Side-chain replacements in a minibinder against YceD

The starting design is a 78-residue helical minibinder set against the large ribosomal RNA subunit accumulation protein YceD from Oxalobacteraceae.

Target sequence: MNALVIDAFEFCRTNSTREGVTPVAEMERLARDCADKSGAITWRAEGSTSKQGFPQMRLAVAGTVQLTCQRCLTPFAYEIDSATLLMLGESDAHADEIEEIVDDETIDVIVGTRSMNLMDLIEDEALLALPQAPKHETCPDTGLLDSVKSEKKSPFEALRELKKS

Starting design: RMYEVFKEIVEIFIENGNDIEVLKRLLERQVDGLVGLKSALIRQLDKIEKLLKEKGMSEKIIEEFKKIREEFIKRLKQ

Predicted starting complex, target first:
Amino acid sequence: MNALVIDAFEFCRTNSTREGVTPVAEMERLARDCADKSGAITWRAEGSTSKQGFPQMRLAVAGTVQLTCQRCLTPFAYEIDSATLLMLGESDAHADEIEEIVDDETIDVIVGTRSMNLMDLIEDEALLALPQAPKHETCPDTGLLDSVKSEKKSPFEALRELKKS
Amino acid sequence: RMYEVFKEIVEIFIENGNDIEVLKRLLERQVDGLVGLKSALIRQLDKIEKLLKEKGMSEKIIEEFKKIREEFIKRLKQ
Repeated sequence: MNALVIDAFEFCRTNSTREGVTPVAEMERLARDCADKSGAITWRAEGSTSKQGFPQMRLAVAGTVQLTCQRCLTPFAYEIDSATLLMLGESDAHADEIEEIVDDETIDVIVGTRSMNLMDLIEDEALLALPQAPKHETCPDTGLLDSVKSEKKSPFEALRELKKS
Repeated sequence: RMYEVFKEIVEIFIENGNDIEVLKRLLERQVDGLVGLKSALIRQLDKIEKLLKEKGMSEKIIEEFKKIREEFIKRLKQ
């Protein structure tokens, strides 16, 4: 679906809004980082002008994806719920100036174009919302853990360790 | 957003015994993976050096990071 190529500066100047629901299976870069292609990302993009007069875009992404736990190598559901504010410069030099003026590390400054693919930005935001080292809060019990418990004959210790994770 | 991700990457680097290869690998995924936000990466890479200094990293670690940063900037400008 490529209907979301926009003039980024027009989008901001006119206070435009776009929103949609995109299956993970249609987001190639996100799907590659997921345990499977199930799920969908609900997203919204809002253009406006900052108080300093700079073009800005608020991006929000939400949805549940399946990630592979790096500890136990089994999948778990992860909830994406992220929003960010971008400001747009007309060039790298202009973006540098905006960054210096705004001086706010929570705002990313990018170079905007008249033919910007909004879905590239949405997918980027979903990727950035993923943990860098995905892990269960508490890994499910495995055959290895059961074997260790049997050899040590300490079932109460095994239960306590699961609660700590 | 990007800065919060980079803070997480630095935390993982520290948790792995200040292994510079872990830092490089995690940053490389961002450099190679982002598309629409790519133009912001160069500015964010400079912030990592400041963060490493704030965490008390040795001058040797800082110099290794500077080499990694220069490699990534060349890649981003190709």

The binder's first helix runs past target E105, L128 and Q132. Its L34–L37 stretch lies on the target helix bearing D120, L121 and D124, while its third helix faces target D96, E99 and the D108–V111 strand. All structures and changes in binding here come from computation, not measurement. Each trial makes replacements in the working design, which begins as this starting sequence.

Trial 1. Problem: Binder L34 rests against target D124 and L128. In the model, does L34->N tighten or loosen the complex? Solution: It loosens it greatly and is discarded. N34 still reaches target D124 but loses L128. A small polar amide is probably a poor substitute for leucine against that hydrophobic side chain.

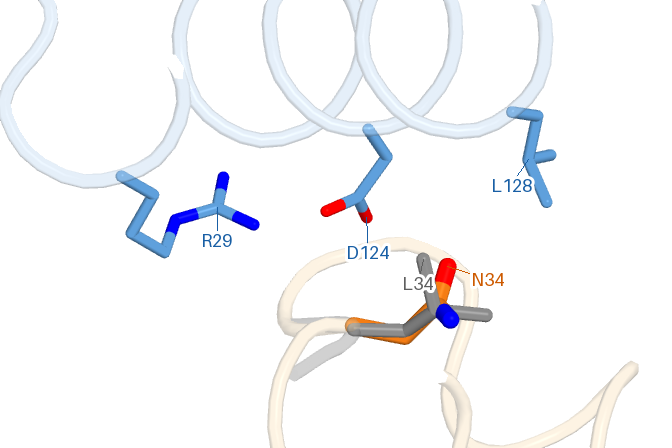
L34->N near target R29, D124 and L128, with the old side chain gray, the new one orange and target residues blue. The close-ups each come from a single predicted structure, whose polar contacts are dashed; the text follows the consensus of the predictions, so the two can differ.

Trial 2. Problem: Binder Y3 touches target E105, L34 meets D124 and L128, and A40 grazes V109 and I110. If we make Y3->W/L34->N/A40->K, do we lose predicted affinity? Solution: Yes, it falls sharply. W3 stays against target E105 and K40 forms salt bridges with E99 and D108, but N34 hardly engages, and binder L37 loses target L86 and L121. L34->N is costly alone, and the new salt bridges do not rescue it.

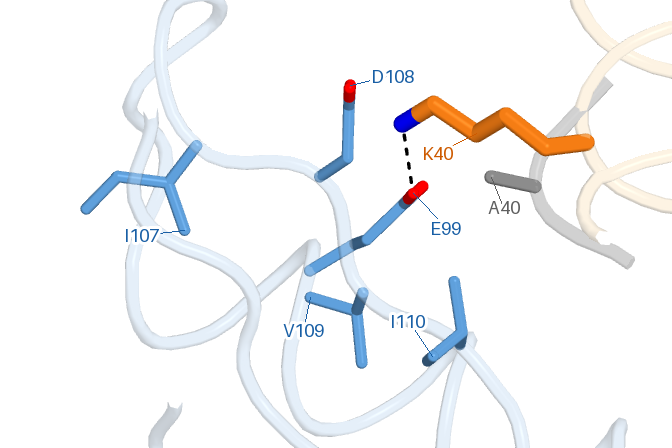
A40->K with target E99, D108, V109 and I110.

Trial 3. Problem: Binder Q44 hydrogen-bonds to target D108. Is Q44->H predicted to lose or gain affinity? Solution: Neither, so Q44 stays. Histidine also bonds to target D108, apparently doing the same job as the amide.

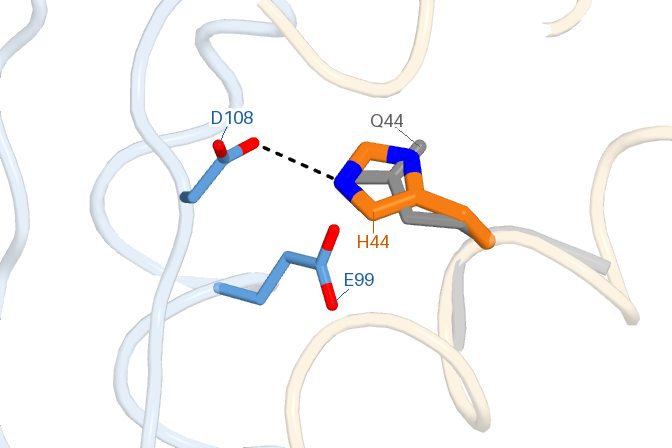
Q44->H with target E99 and D108.

Trial 4. Problem: Binder Y3 touches target E105, while E8 and I12 touch Q132, E8 also bonding to its backbone. Does Y3->F/E8->R/I12->M tighten or loosen the modelled complex? Solution: It is essentially unchanged, and the set is not kept. F3 and M12 preserve the old contacts, while R8 only skims target Q132. The tyrosine hydroxyl and the E8 hydrogen bond both seem dispensable here.

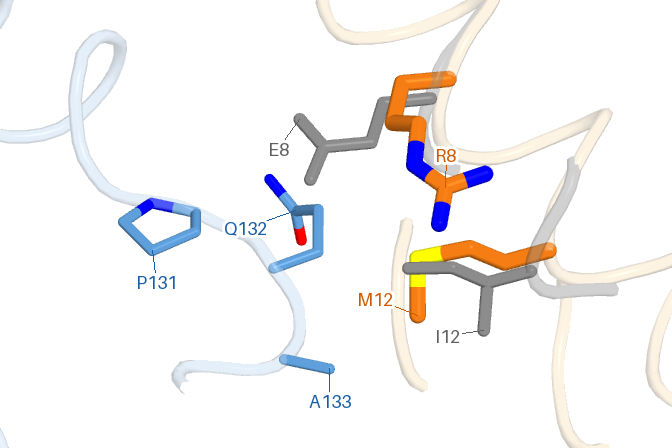
E8->R and I12->M with target P131, Q132 and A133.

Trial 5. Problem: Binder R1 hydrogen-bonds to target S82 and the L128 backbone, V35 touches R29 and D120, and Q44 bonds to D108. Would R1->I/V35->L/Q44->E cost predicted affinity? Solution: No, affinity holds, and the working design stands. I1 moves to target T106, L35 keeps valine's contacts, and E44 sits near the similarly charged E99 and D108. A gain at one position could be masking repulsion at another.

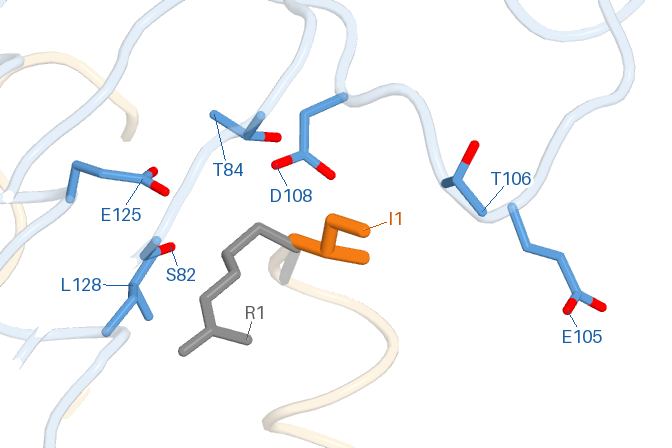
R1->I with target S82, T106, L128 and their neighbours.

Trial 6. Problem: Binder V5 touches target L128 and Q132, I12 touches Q132, and L26 just brushes it. Does V5->W/I12->H/L26->H lose or gain computed affinity? Solution: Neither, and nothing is carried forward. W5 and H12 retain the old contacts, and H26 bonds to target Q132 while binder E8 lets go of it. This may simply trade one polar partner for another.

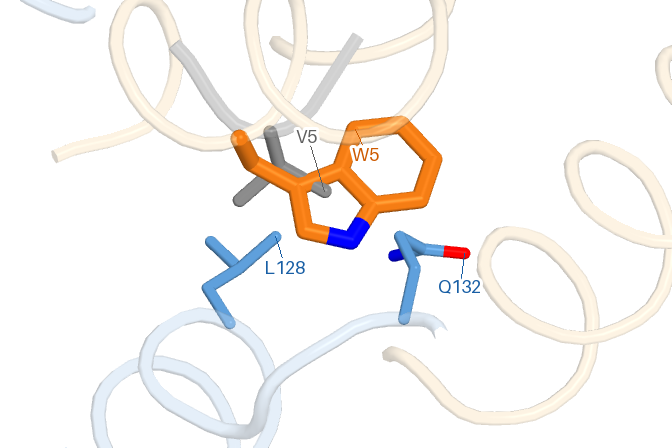
V5->W with target L128 and Q132.

Trial 7. Problem: Binder E8 and Q30 hydrogen-bond to target Q132. R43 forms salt bridges with target D96 and E99 and bonds to the V109 backbone. Does E8->R/Q30->F/R43->H tighten or loosen the modelled complex? Solution: Neither, so the working design stays. R8 makes little contact, F30 takes over target L128 from binder L34, and H43 bonds to target E99. The new aromatic contact, or a salt bridge appearing between binder R29 and target D33, may offset the losses.

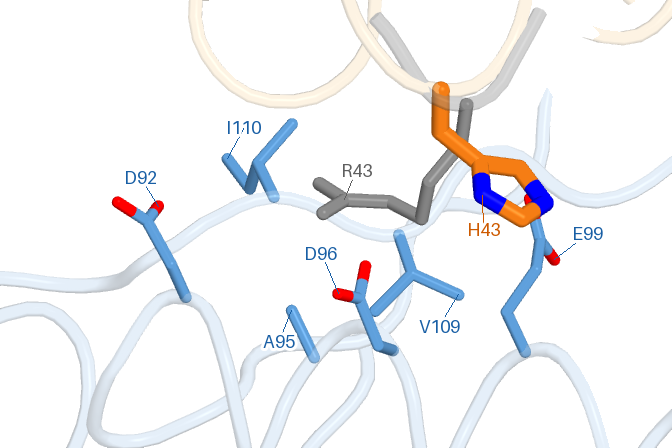
R43->H with target D92, D96, E99 and V109.

Trial 8. Problem: Binder Y3 touches target E105, I12 touches Q132, and R43 pairs with D96 and E99. Does predicted affinity suffer with Y3->D/I12->K/R43->Q? Solution: Yes, it falls, and the set is dropped. D3 puts negative charge beside target E105, K12 finds no lasting partner, and Q43 manages only a hydrogen bond to D96. Poorer charge matching with this acidic surface is plausible, though no replacement is isolated.

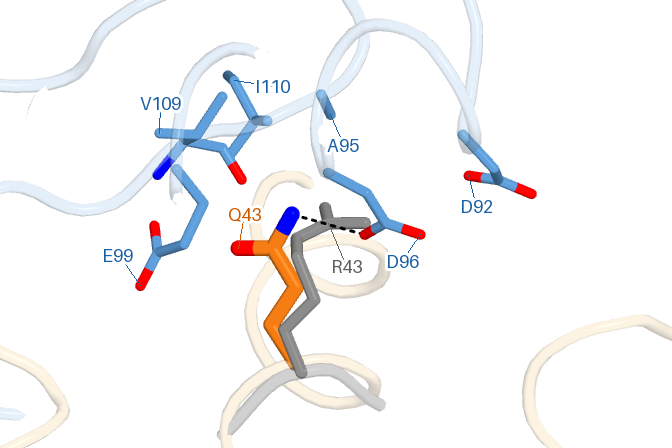
R43->Q with target D92, D96, E99 and V109.

Trial 9. Problem: Binder E8 bonds to the target Q132 backbone, binder R29 grazes Q132, and L34 meets target D124 and L128. Is E8->Q/R29->K/L34->D expected to lose or gain affinity? Solution: It loses a great deal. Q8 touches target Q132 without the bond, K29 pairs with target D33, and D34 loses L128 while bringing its charge near D124. Repulsion and lost hydrophobic contact at position 34 would fit trial 1, but the other replacements may contribute.

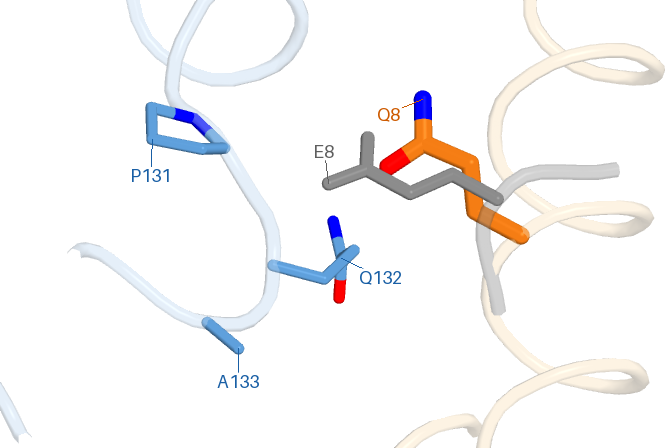
E8->Q with target P131, Q132 and A133.

Trial 10. Problem: Binder R1 bonds to target S82 and the L128 backbone and leans on L128. In the model, does R1->S tighten or loosen the complex? Solution: It tightens it, and S1 enters the working design. Serine gives up those interactions and rests against target T106. The contacts do not explain the gain, especially as I1 reaches the same threonine in trial 5.

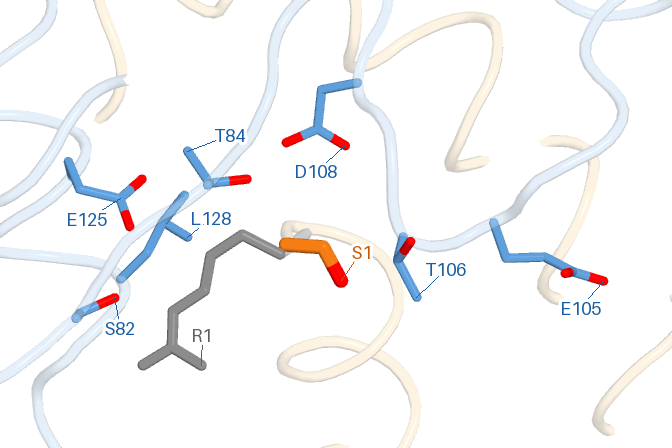
R1->S with target S82, T106, L128 and their neighbours.

Trial 11. Problem: The backbones of binder M2 and G36 bond to target D108 and D124 respectively, and A40 skims the D108–I110 strand. Do we lose predicted affinity with M2->I/G36->L/A40->S? Solution: No, we gain it, and all three join the working design. Both backbone bonds survive. I2 adds contact with target D108, L36 covers M116, D120 and L121, and S40 bonds to the V109 backbone. Burying hydrophobic surface and satisfying a strand's backbone could both help, but their shares cannot be separated.

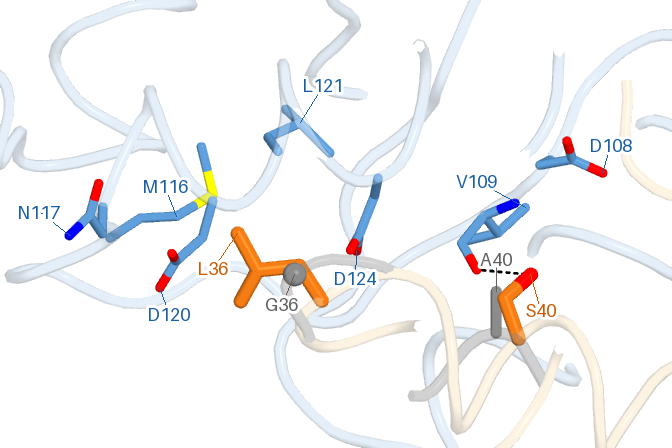
G36->L and A40->S with target V109, M116, D120, L121 and D124.

Trial 12. Problem: Binder Q30 now only brushes target L127, L128 and Q132. L36 covers target M116, D120 and L121, and R43 pairs with D92 and D96. Does Q30->V/L36->N/R43->L lose or gain modelled affinity? Solution: It loses affinity. V30 remains peripheral, N36 gives up target M116 and D120, and L43 lies against D96 and E99 without salt bridges. A polar group on a hydrophobic patch and a hydrophobic group among acids are both plausible causes.

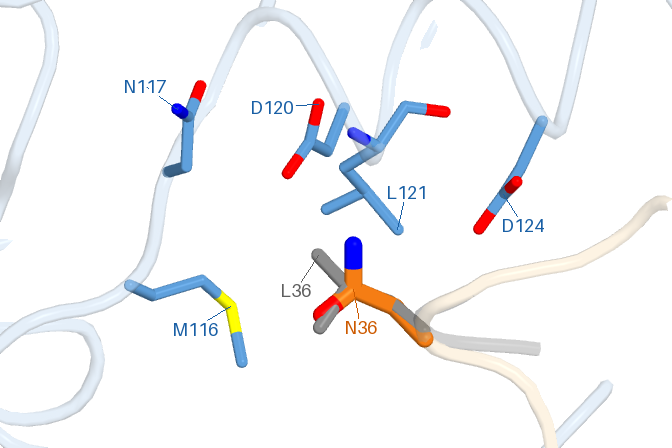
L36->N with target M116, D120, L121 and D124.

Trial 13. Problem: Binder L34 still meets target D124 and L128. Does L34->Q tighten or loosen the computed complex? Solution: It loosens it, so leucine stays. Like asparagine, glutamine keeps target D124 and loses L128, and binder S40 also loses its bond to target V109. A longer amide apparently cannot replace the hydrophobic contact either.

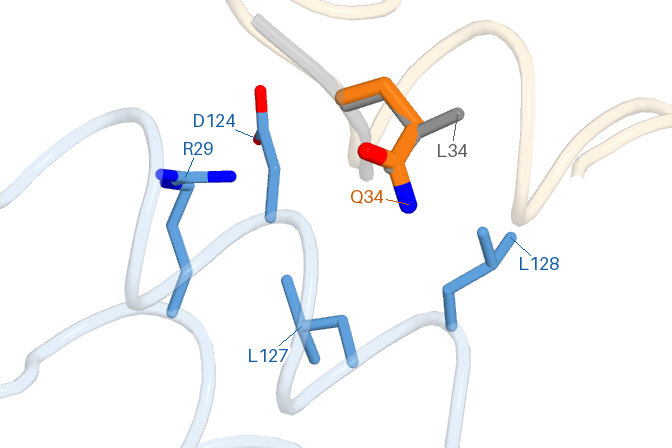
L34->Q with target R29, D124, L127 and L128.

Trial 14. Problem: Binder I2 touches target D108, V5 touches L128, and V35 lies against R29 and D120. If we make I2->K/V5->W/V35->R, is predicted affinity lost? Solution: Yes, it falls. K2 forms a salt bridge with target D108, and W5 shifts to Q132. R35 pairs with target D120 but approaches the positive R29, while binder K47 loses target E99. Repulsion may cancel the added attraction, though any of the three replacements could be responsible.

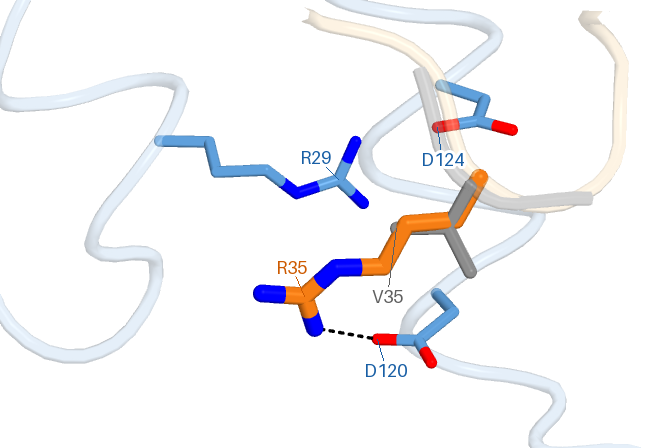
V35->R with target R29, D120 and D124.

Trial 15. Problem: Binder Q44 touches target E99 and bonds to D108. Is Q44->N predicted to lose or gain affinity? Solution: Neither, and Q44 is retained. The shorter amide bonds to target E99 instead, and binder R43 replaces K47 as that acid's salt-bridge partner. This acidic patch seems to accept several arrangements.

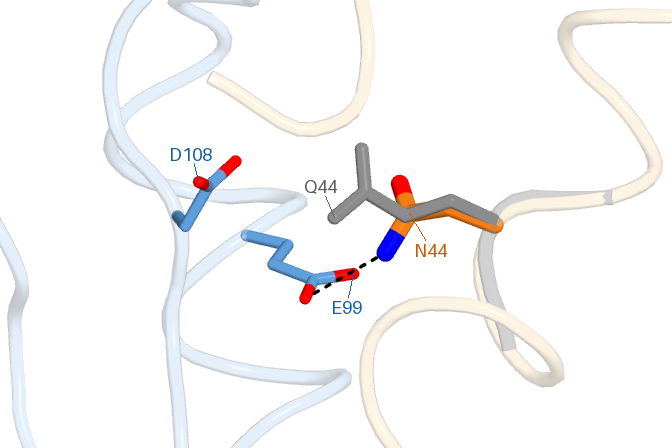
Q44->N with target E99 and D108.

Trial 16. Problem: Binder E8 touches target P131 and Q132, V35 lies against R29 and D120, and R43 pairs with D92 and D96. Does E8->Q/V35->R/R43->N tighten or loosen the modelled complex? Solution: It loosens it. Q8 keeps glutamate's contacts, R35 again pairs with target D120 close to R29, and N43 has only a hydrogen bond to D96. Repulsion at position 35 and lost salt bridges at 43 are both candidate explanations.

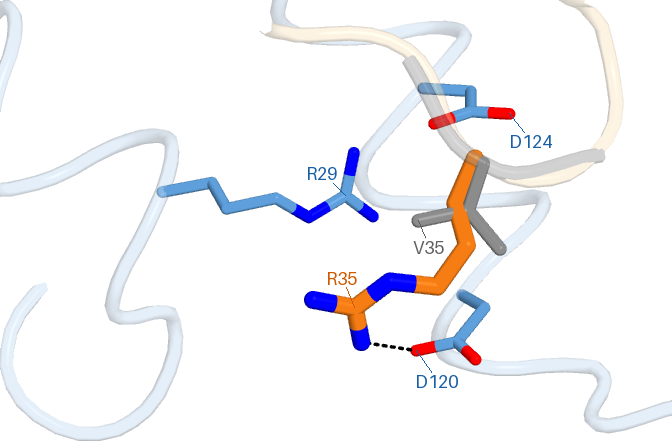
V35->R with target R29, D120 and D124.

Trial 17. Problem: Binder E8 bonds to the target Q132 backbone, Q30 brushes L127, L128 and Q132, and the G33 backbone bonds to target R29. Would E8->S/Q30->L/G33->A cost predicted affinity? Solution: No, it holds steady, and the set is not adopted. S8 and L30 make only glancing contact, and A33 keeps the backbone bond. These side chains probably contribute little.

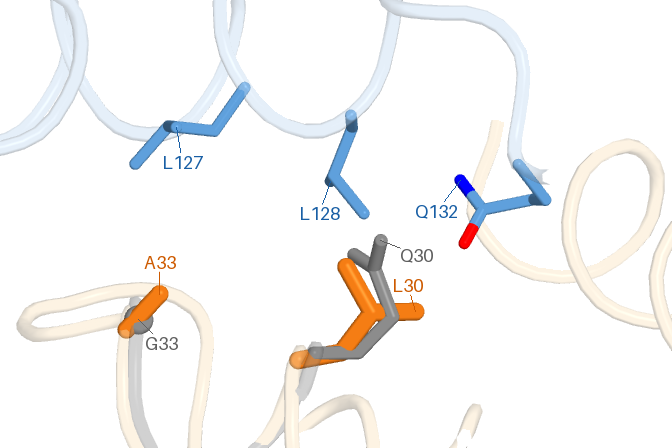
G33->A and Q30->L with target L127, L128 and Q132.

Trial 18. Problem: Binder F6 has no persistent target partner, the G33 backbone bonds to target R29, and L37 touches I110, L121 and D124. Does F6->Y/G33->R/L37->Y lose or gain computed affinity? Solution: Neither, so the working design stands. Y6 stays clear of the target, and R33 adds a salt bridge with target D33 and a bond to the L127 backbone. Y37 spreads to target L86, D108 and L128 and bonds to E125, while binder V5 loses target L128 and Q44 loses its D108 bond. Those losses may offset the wider contact.

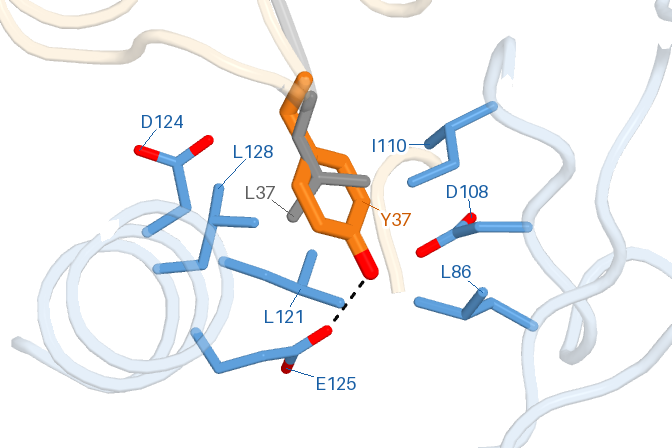
L37->Y with target L86, I110, L121, D124, E125 and L128.

The best design overall comes from trial 11 and carries R1->S/M2->I/G36->L/A40->S. It is predicted to bind better than the start, with a confidently modelled interface.

Final design: SIYEVFKEIVEIFIENGNDIEVLKRLLERQVDGLVLLKSSLIRQLDKIEKLLKEKGMSEKIIEEFKKIREEFIKRLKQ

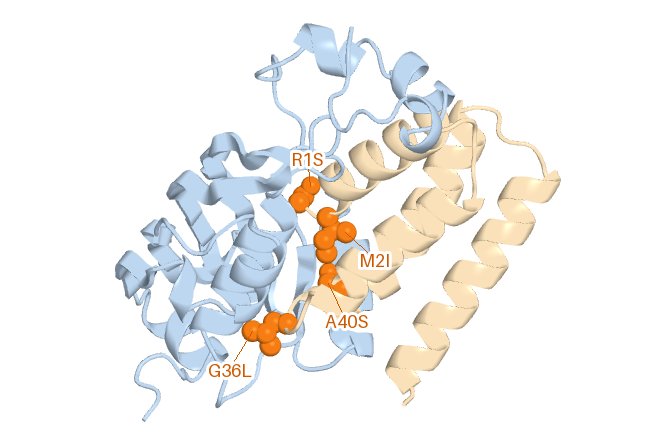
The whole final complex, with the target pale blue, the binder pale orange and side chains that differ from the start as orange spheres.

For this target, the predictions favor a hydrophobic stretch at binder positions 34–37, with the backbone of 35–37 hydrogen-bonded to target D124. The clearest preference is leucine at 34, against target L128, since every variant with a polar or acidic residue there is predicted to bind more weakly. Serine at 1 helps on its own, while isoleucine at 2, leucine at 36 and serine at 40 are supported only as a group.

Arginine at 43 and lysine at 47 suit the acidic patch of target D92, D96 and E99, although histidine at 43 is tolerated in one combination. Position 44 accepts glutamine, histidine or asparagine as a hydrogen-bond donor, and positions 8, 30 and 33 appear permissive.

On evidence from combined replacements only, the predictions argue against arginine at 35 beside target R29, an acid at 3 beside target E105, asparagine at 36, and glutamine, asparagine or leucine at 43. Extra salt bridges or broader contact do not by themselves ensure a predicted gain.